User: An exposed phenylalanine sits in a loop of my target, a WG repeat-containing protein from Bacteroidota. How does a nanobody fit the surface around it?

Target: MLKKTKQILTVLTLACNFGCNCSSNSLSGLSSNNIQVDREYASIILSNGEDRLKMITYDSNPKFGSKCGFVNSFGDTVINFGKYEVFDTVNFQSYAIVKGENGIHGINRNGQIMFDAYLYGDFQLDEFSDGLLRVERNGKIGFINKKGEIVIQCQFECAENFENGQAKVALECNYNSTIMNQVEMKSNNWYFINKKGNKIKTPKHSL

Starting nanobody: QVQLQESGGGLVQPGGSLRLSCAASGTDSGIIDMGWYRQAPGKERELVASIMSSGRKVYAESVEGRFTISRDNVKNTLYLQMNSLKPEDTAMYYCRDYFHNSWGQGTQVTVSS

Co-folded model of the target and the binder:
Amino acid sequence: MLKKTKQILTVLTLACNFGCNCSSNSLSGLSSNNIQVDREYASIILSNGEDRLKMITYDSNPKFGSKCGFVNSFGDTVINFGKYEVFDTVNFQSYAIVKGENGIHGINRNGQIMFDAYLYGDFQLDEFSDGLLRVERNGKIGFINKKGEIVIQCQFECAENFENGQAKVALECNYNSTIMNQVEMKSNNWYFINKKGNKIKTPKHSL
Amino acid sequence: QVQLQESGGGLVQPGGSLRLSCAASGTDSGIIDMGWYRQAPGKERELVASIMSSGRKVYAESVEGRFTISRDNVKNTLYLQMNSLKPEDTAMYYCRDYFHNSWGQGTQVTVSS
């Protein structure tokens, strides 16, 4: 363990039983070449529906890029001011979408990153469709419900939104822009899933 | 606000390579989602490549397999490696920061036989 690498953490041993700081997926992905996809992700912490975390900020009208923190209903600081910035208007019951140092994230009530936001076009957050929202982990797409729970694990390279209870997905896919700057998802291996993530048969003929 | 400075353009023969850089400064939060655009004379500005915070990359079909976008989070620098350059790649290349809606001033790439 080198002290000069205090941010590049202990890759070392399995010495502790807490689990959180002995993870072997530490900061090994901080190389200069596109390695930030190797993030440790946390699980949702449900709020019981009653107690929204309140944003604290120096801006009277918080907006994109405003530094923020969050307090509970007792006034205790749960997420320190300046750890995240506002990405959009925040209604923080079970999760919030915030701007972090290395991306746009969905965070749980403890301020831990659960997923990366799916962004399309000109930095537009994706929208819920049939009660599900696309999110990413390590460059793979999955889906959350409105509580922020991942109900379809992040596994797809490409996924369309749900419509009429089904979504078109692909495990192998490329993203290309057209001359008109529209993004196309290209795959030879598209298939459909239901809202539980199970493959469904797609008729090859309308009849 | 965020200031973007492109570099690495120049004159190169067909089949050659160039590496463009885009250095970002003036940001408290760093750069996250970035893109390279190009504009040839008499043409509209078009997306060449972009990289999202998730690591997801998008390429124009005309450059896929030849160009590679990457980002160095330590240096706050965006790169475009351009290989197998063709005359139709001749354009002014611009860096964009999506969050701040900021553009660089551009760097010229000229591919001439």

Advisor: That residue is the target's Phe123, contacted by the binder's Asp33 and Phe99, while CDR2 lies along the target's Tyr175 to Ser177. Numbering is sequential along each chain, with no antibody scheme. All structures and effects here are computed, and none is confirmed by experiment.

User: The first step puts threonine in place of the binder's Arg56 and histidine in place of Tyr98. What happens?

Advisor: The pair is predicted to impair binding greatly, leaving no reliable pose. Arg56 normally lies against the target's Tyr118 and Tyr175, hydrogen-bonds to Leu119's backbone and forms a salt bridge with Glu136. Threonine lacks that reach and charge, though the second mutation may contribute.

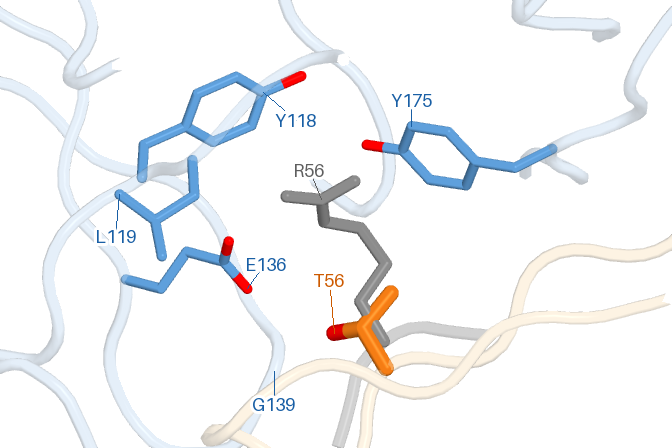
Threonine in place of Arg56, overlaid on the earlier pose near Tyr118, Glu136 and Tyr175, with the old side chain gray, the new orange and target residues blue. Only one of the repeated predictions is pictured each time, with dashes for its possible hydrogen bonds; the description keeps to bonds found in a majority of the models.

User: What about asparagine in place of Ile32, in CDR1?

Advisor: This is predicted to improve binding and becomes the running best. Isoleucine rests on the target's Lys99 and Gly103; asparagine meets Asn102, a polar neighbor that plausibly suits an amide. As the pose shifts, the binder's Tyr37 hydrogen-bonds to the target's Asp122.

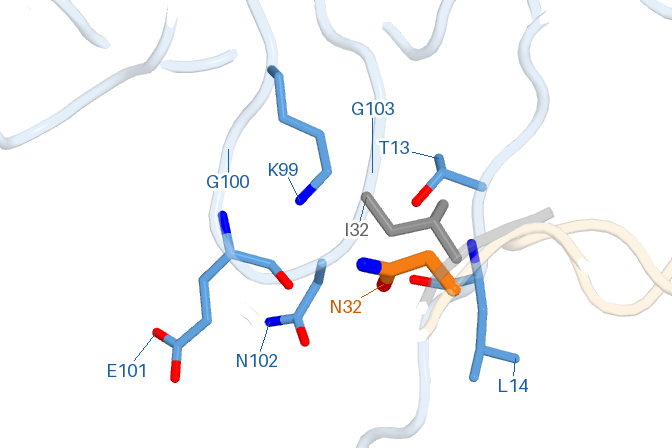
Asparagine in place of Ile32, beside the target's Lys99 to Gly103.

User: And glycine in place of Asn32, with glutamate in place of Ser53?

Advisor: Together they are predicted to impair binding badly. Glycine only grazes the target's Asn102, and glutamate brings negative charge close to the target's Asp116. Lost packing, repulsion or both could be responsible.

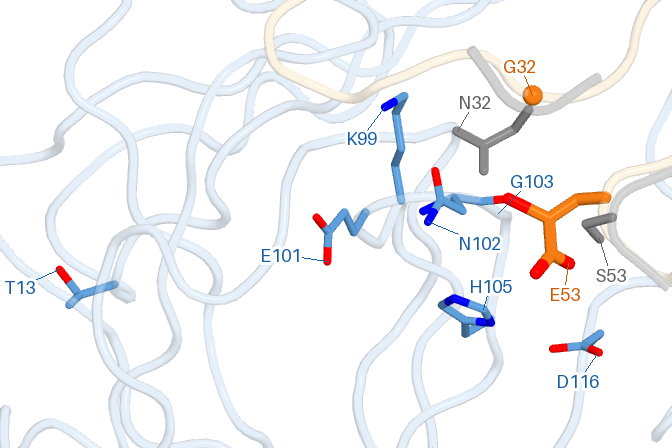
Glutamate in place of Ser53 and glycine in place of Asn32, near the target's Asn102 and Asp116.

User: In CDR3, how about aspartate in place of Tyr98 and tyrosine in place of Phe99?

Advisor: This step is predicted to impair binding severely. Aspartate gives up the ring's contact with the target's Phe123. In the shifted pose, the new tyrosine touches the target's Phe64 and Phe123 but loses Gly65, Lys99 and Ile104.

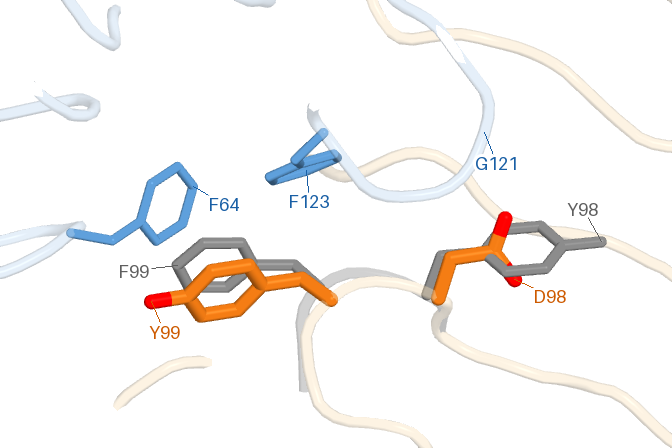
Tyrosine in place of Phe99 and aspartate in place of Tyr98, near the target's Phe64 and Phe123, with the old binder overlaid on the new pose.

User: Suppose we put aspartate in place of Asn32 and isoleucine in place of Val58.

Advisor: The combination is predicted to impair binding sharply. Aspartate gains a salt bridge with the target's Lys99, but isoleucine lacks valine's contact with the target's Ser177, and the binder's Tyr37 loses its hydrogen bond. A new charge pair does not guarantee a better interface.

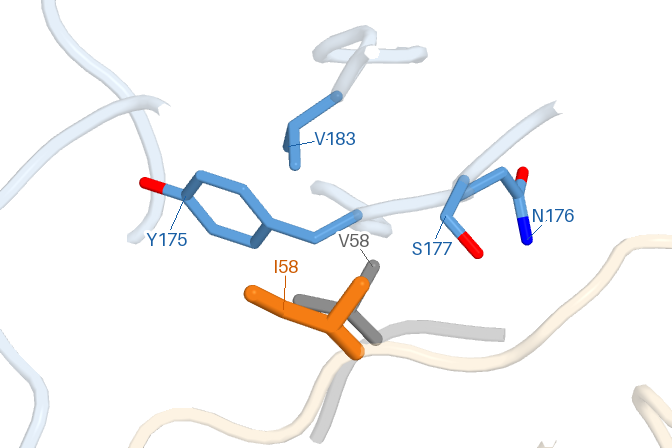
Isoleucine in place of Val58, by the target's Tyr175 to Ser177 and Val183.

User: What does leucine in place of Arg56 do alone?

Advisor: It is predicted to impair binding heavily, and no dependable pose emerges. Leucine cannot pair with the target's Glu136, so hydrophobic bulk beside its Tyr118 and Tyr175 seems insufficient.

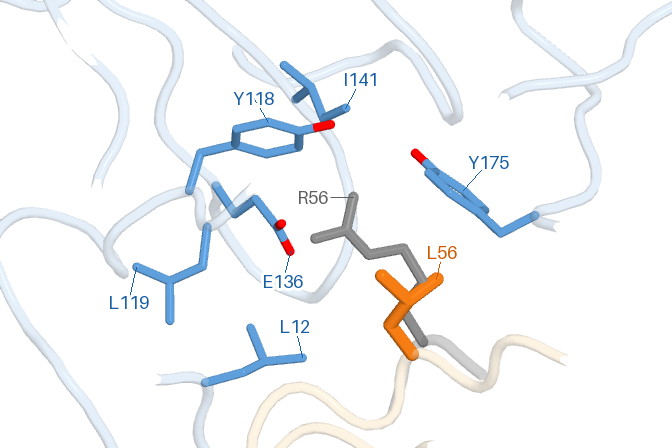
Leucine in place of Arg56, overlaid on the earlier pose near the target's Tyr118, Glu136 and Tyr175.

User: Next is phenylalanine in place of Tyr59, with tyrosine in place of Phe99.

Advisor: These mutations are predicted to improve binding, and both enter the running best. Position 59 keeps its backbone hydrogen bonds to the target's Tyr175, Asn176 and Ser177. The binder's Tyr99 nestles among the target's Phe64, Phe87, Lys99, Ile104 and Phe123, and hydrogen-bonds to Glu85. That hydroxyl is a plausible benefit, though not isolated, and its earlier setback may owe something to the accompanying aspartate.

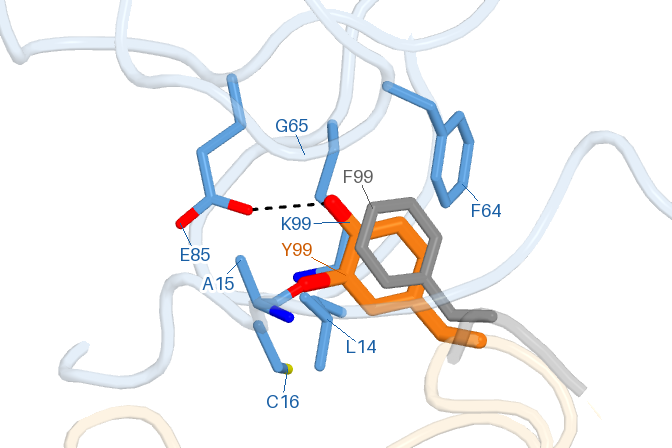
Tyrosine in place of Phe99, near the target's Phe64, Glu85 and Lys99.

User: How about tyrosine in place of Gly30 and methionine in place of Lys57?

Advisor: Predicted binding is essentially unchanged, so neither is kept. Unlike glycine, tyrosine rests on the target's Glu101 and bonds through its backbone to the target's Lys99. Position 57 only brushes the target either way. The added contacts do not explain the flat result.

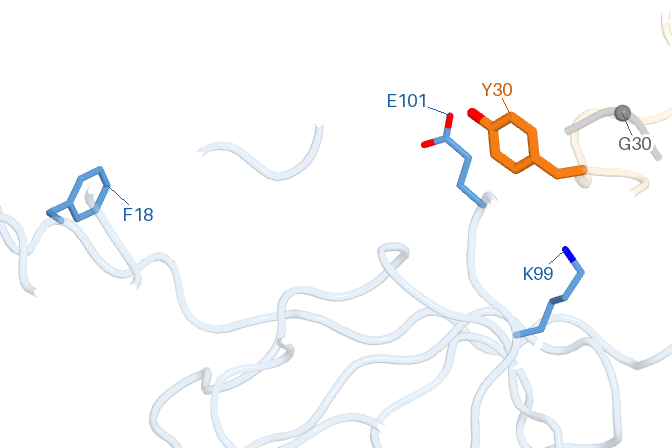
Tyrosine in place of Gly30, by the target's Lys99 and Glu101.

User: And valine in place of Ile51, with serine in place of Phe59?

Advisor: Binding is predicted to stay about level, and the running best stands. Valine picks up the target's Ile35. Serine preserves the bonds to the target's Tyr175 to Ser177, which as backbone contacts need no ring.

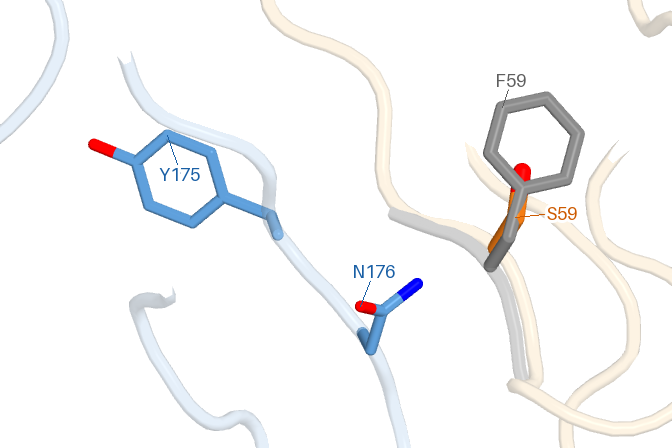
Serine in place of Phe59, beside the target's Tyr175 and Asn176.

User: What if we put tyrosine in place of Phe59 and histidine in place of Tyr99?

Advisor: That is predicted to impair binding substantially. Position 59 bonds as before, but histidine loses the target's Phe64, Phe87 and Glu85. Its smaller ring probably fills this aromatic pocket less well, although the other mutation may matter too.

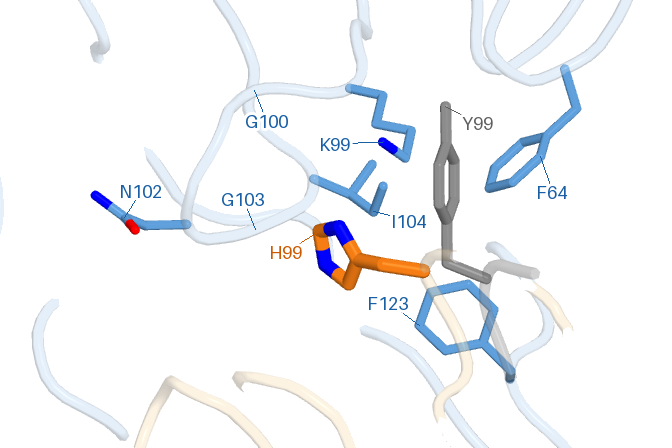
Histidine in place of Tyr99, near the target's Phe64, Ile104 and Phe123.

User: Now glycine in place of Ser54, again with tyrosine in place of Phe59?

Advisor: By a wide margin, this is predicted to impair binding. Serine hydrogen-bonds to the target's Glu136, whereas glycine merely skims Gly139. Position 59 retains its bonds, so the missing serine hydroxyl is the likelier cause.

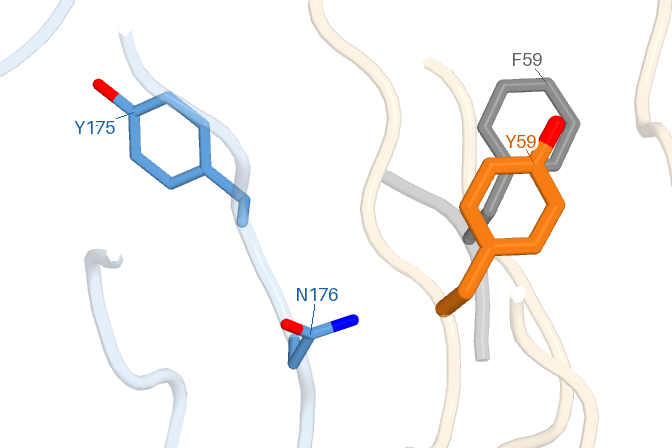
Tyrosine in place of Phe59, alongside the target's Tyr175 and Asn176.

User: What about arginine in place of Tyr99, also with tyrosine in place of Phe59?

Advisor: This pairing is predicted to impair binding drastically, with no trustworthy pose. Arginine may be a poor substitute for a ring among the target's phenylalanines, especially beside the target's positively charged Lys99.

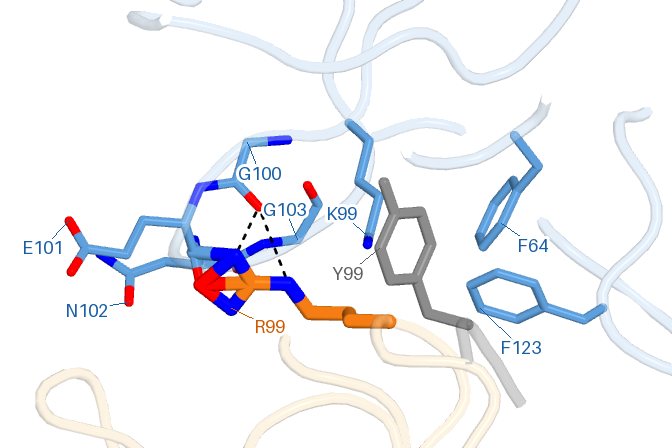
Arginine in place of Tyr99, with the target's Phe64, Lys99 and Phe123.

User: Does alanine in place of Ser29 matter?

Advisor: It makes little difference to predicted binding and is not carried forward. Neither residue keeps a stable contact with the target in this pose.

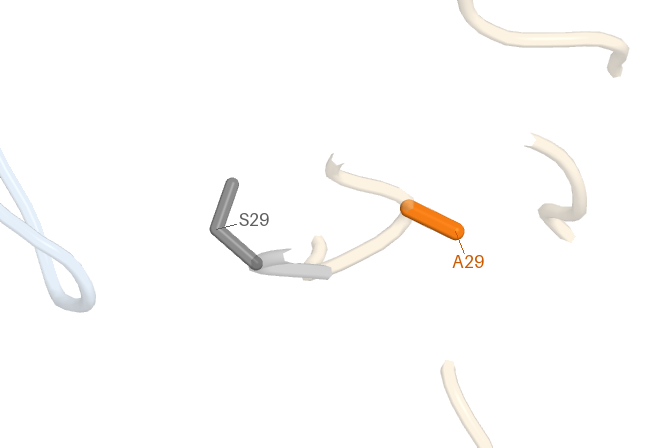
Alanine in place of Ser29, with the old binder overlaid on the new pose and no target residue close enough to draw.

User: And methionine in place of Arg56?

Advisor: Methionine is predicted to impair binding greatly, and the pose becomes uncertain. It is long and flexible but uncharged, again suggesting that the target's Glu136 needs a positive partner.

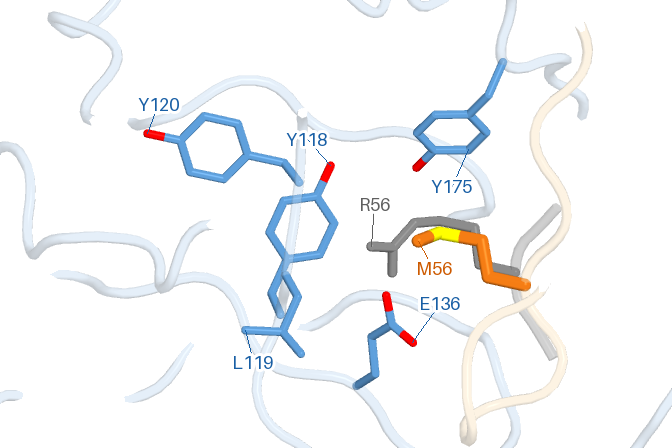
Methionine in place of Arg56, overlaid on the earlier pose near the target's Tyr118, Glu136 and Tyr175.

User: What follows from methionine in place of Ser29 and histidine in place of Phe59?

Advisor: The two are predicted to impair binding severely, yielding no convincing pose. The old contacts offer no explanation: Ser29 has no lasting ones, and Phe59 bonds through its backbone.

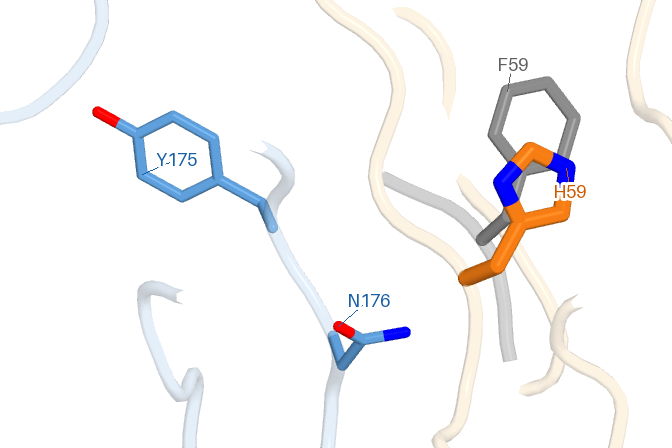
Histidine in place of Phe59, with the target's Tyr175 and Asn176.

User: How about tyrosine in place of Gly30, this time with threonine in place of Ser54?

Advisor: This step is predicted to improve binding, and both mutations join the running best. Threonine keeps the hydrogen bond to the target's Glu136 and adds packing against Asp116. Tyrosine again meets the target's Lys99 and Glu101. The binder's Ser29 now bonds to the target's Glu85, and Asn32 to the target's Lys99 and Gly103. Tyrosine's earlier neutral result hints that threonine matters, but neither appears alone.

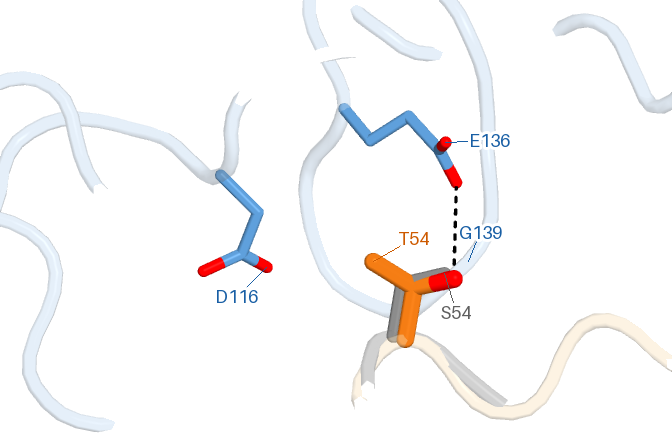
Threonine in place of Ser54, near the target's Asp116, Glu136 and Gly139.

User: Which design is best overall, and what does this target want?

Advisor: The best carries Tyr30, Asn32, Thr54, Phe59 and Tyr99. Together they are predicted to improve binding greatly over the start, with a confidently modelled interface.

Final nanobody: QVQLQESGGGLVQPGGSLRLSCAASGTDSYINDMGWYRQAPGKERELVASIMSTGRKVFAESVEGRFTISRDNVKNTLYLQMNSLKPEDTAMYYCRDYYHNSWGQGTQVTVSS

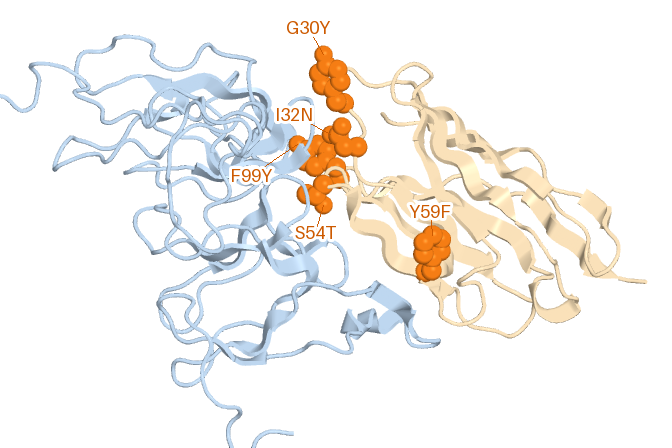
The final complex, with the target pale blue, the binder pale orange and side chains that differ from the start as orange spheres.

The predictions favor arginine at binder position 56, reaching past the target's tyrosines to Glu136, and a small hydroxyl side chain at 54 bonding to that same glutamate. At 99 they favor tyrosine, which fills the target's aromatic pocket and reaches Glu85, with the binder's Tyr98 resting on the target's Phe123. Asparagine at 32 suits the target's polar Lys99 to Gly103 stretch. Binder positions 58 and 59 hold the target's Tyr175 to Ser177, through valine packing and backbone bonds, though not every variant at 59 is tolerated.

They argue most firmly against uncharged replacements for Arg56. On evidence from paired mutations only, they also disfavor glycine at 32 or 54, acidic residues at 32, 53 or 98, and histidine or arginine at 99.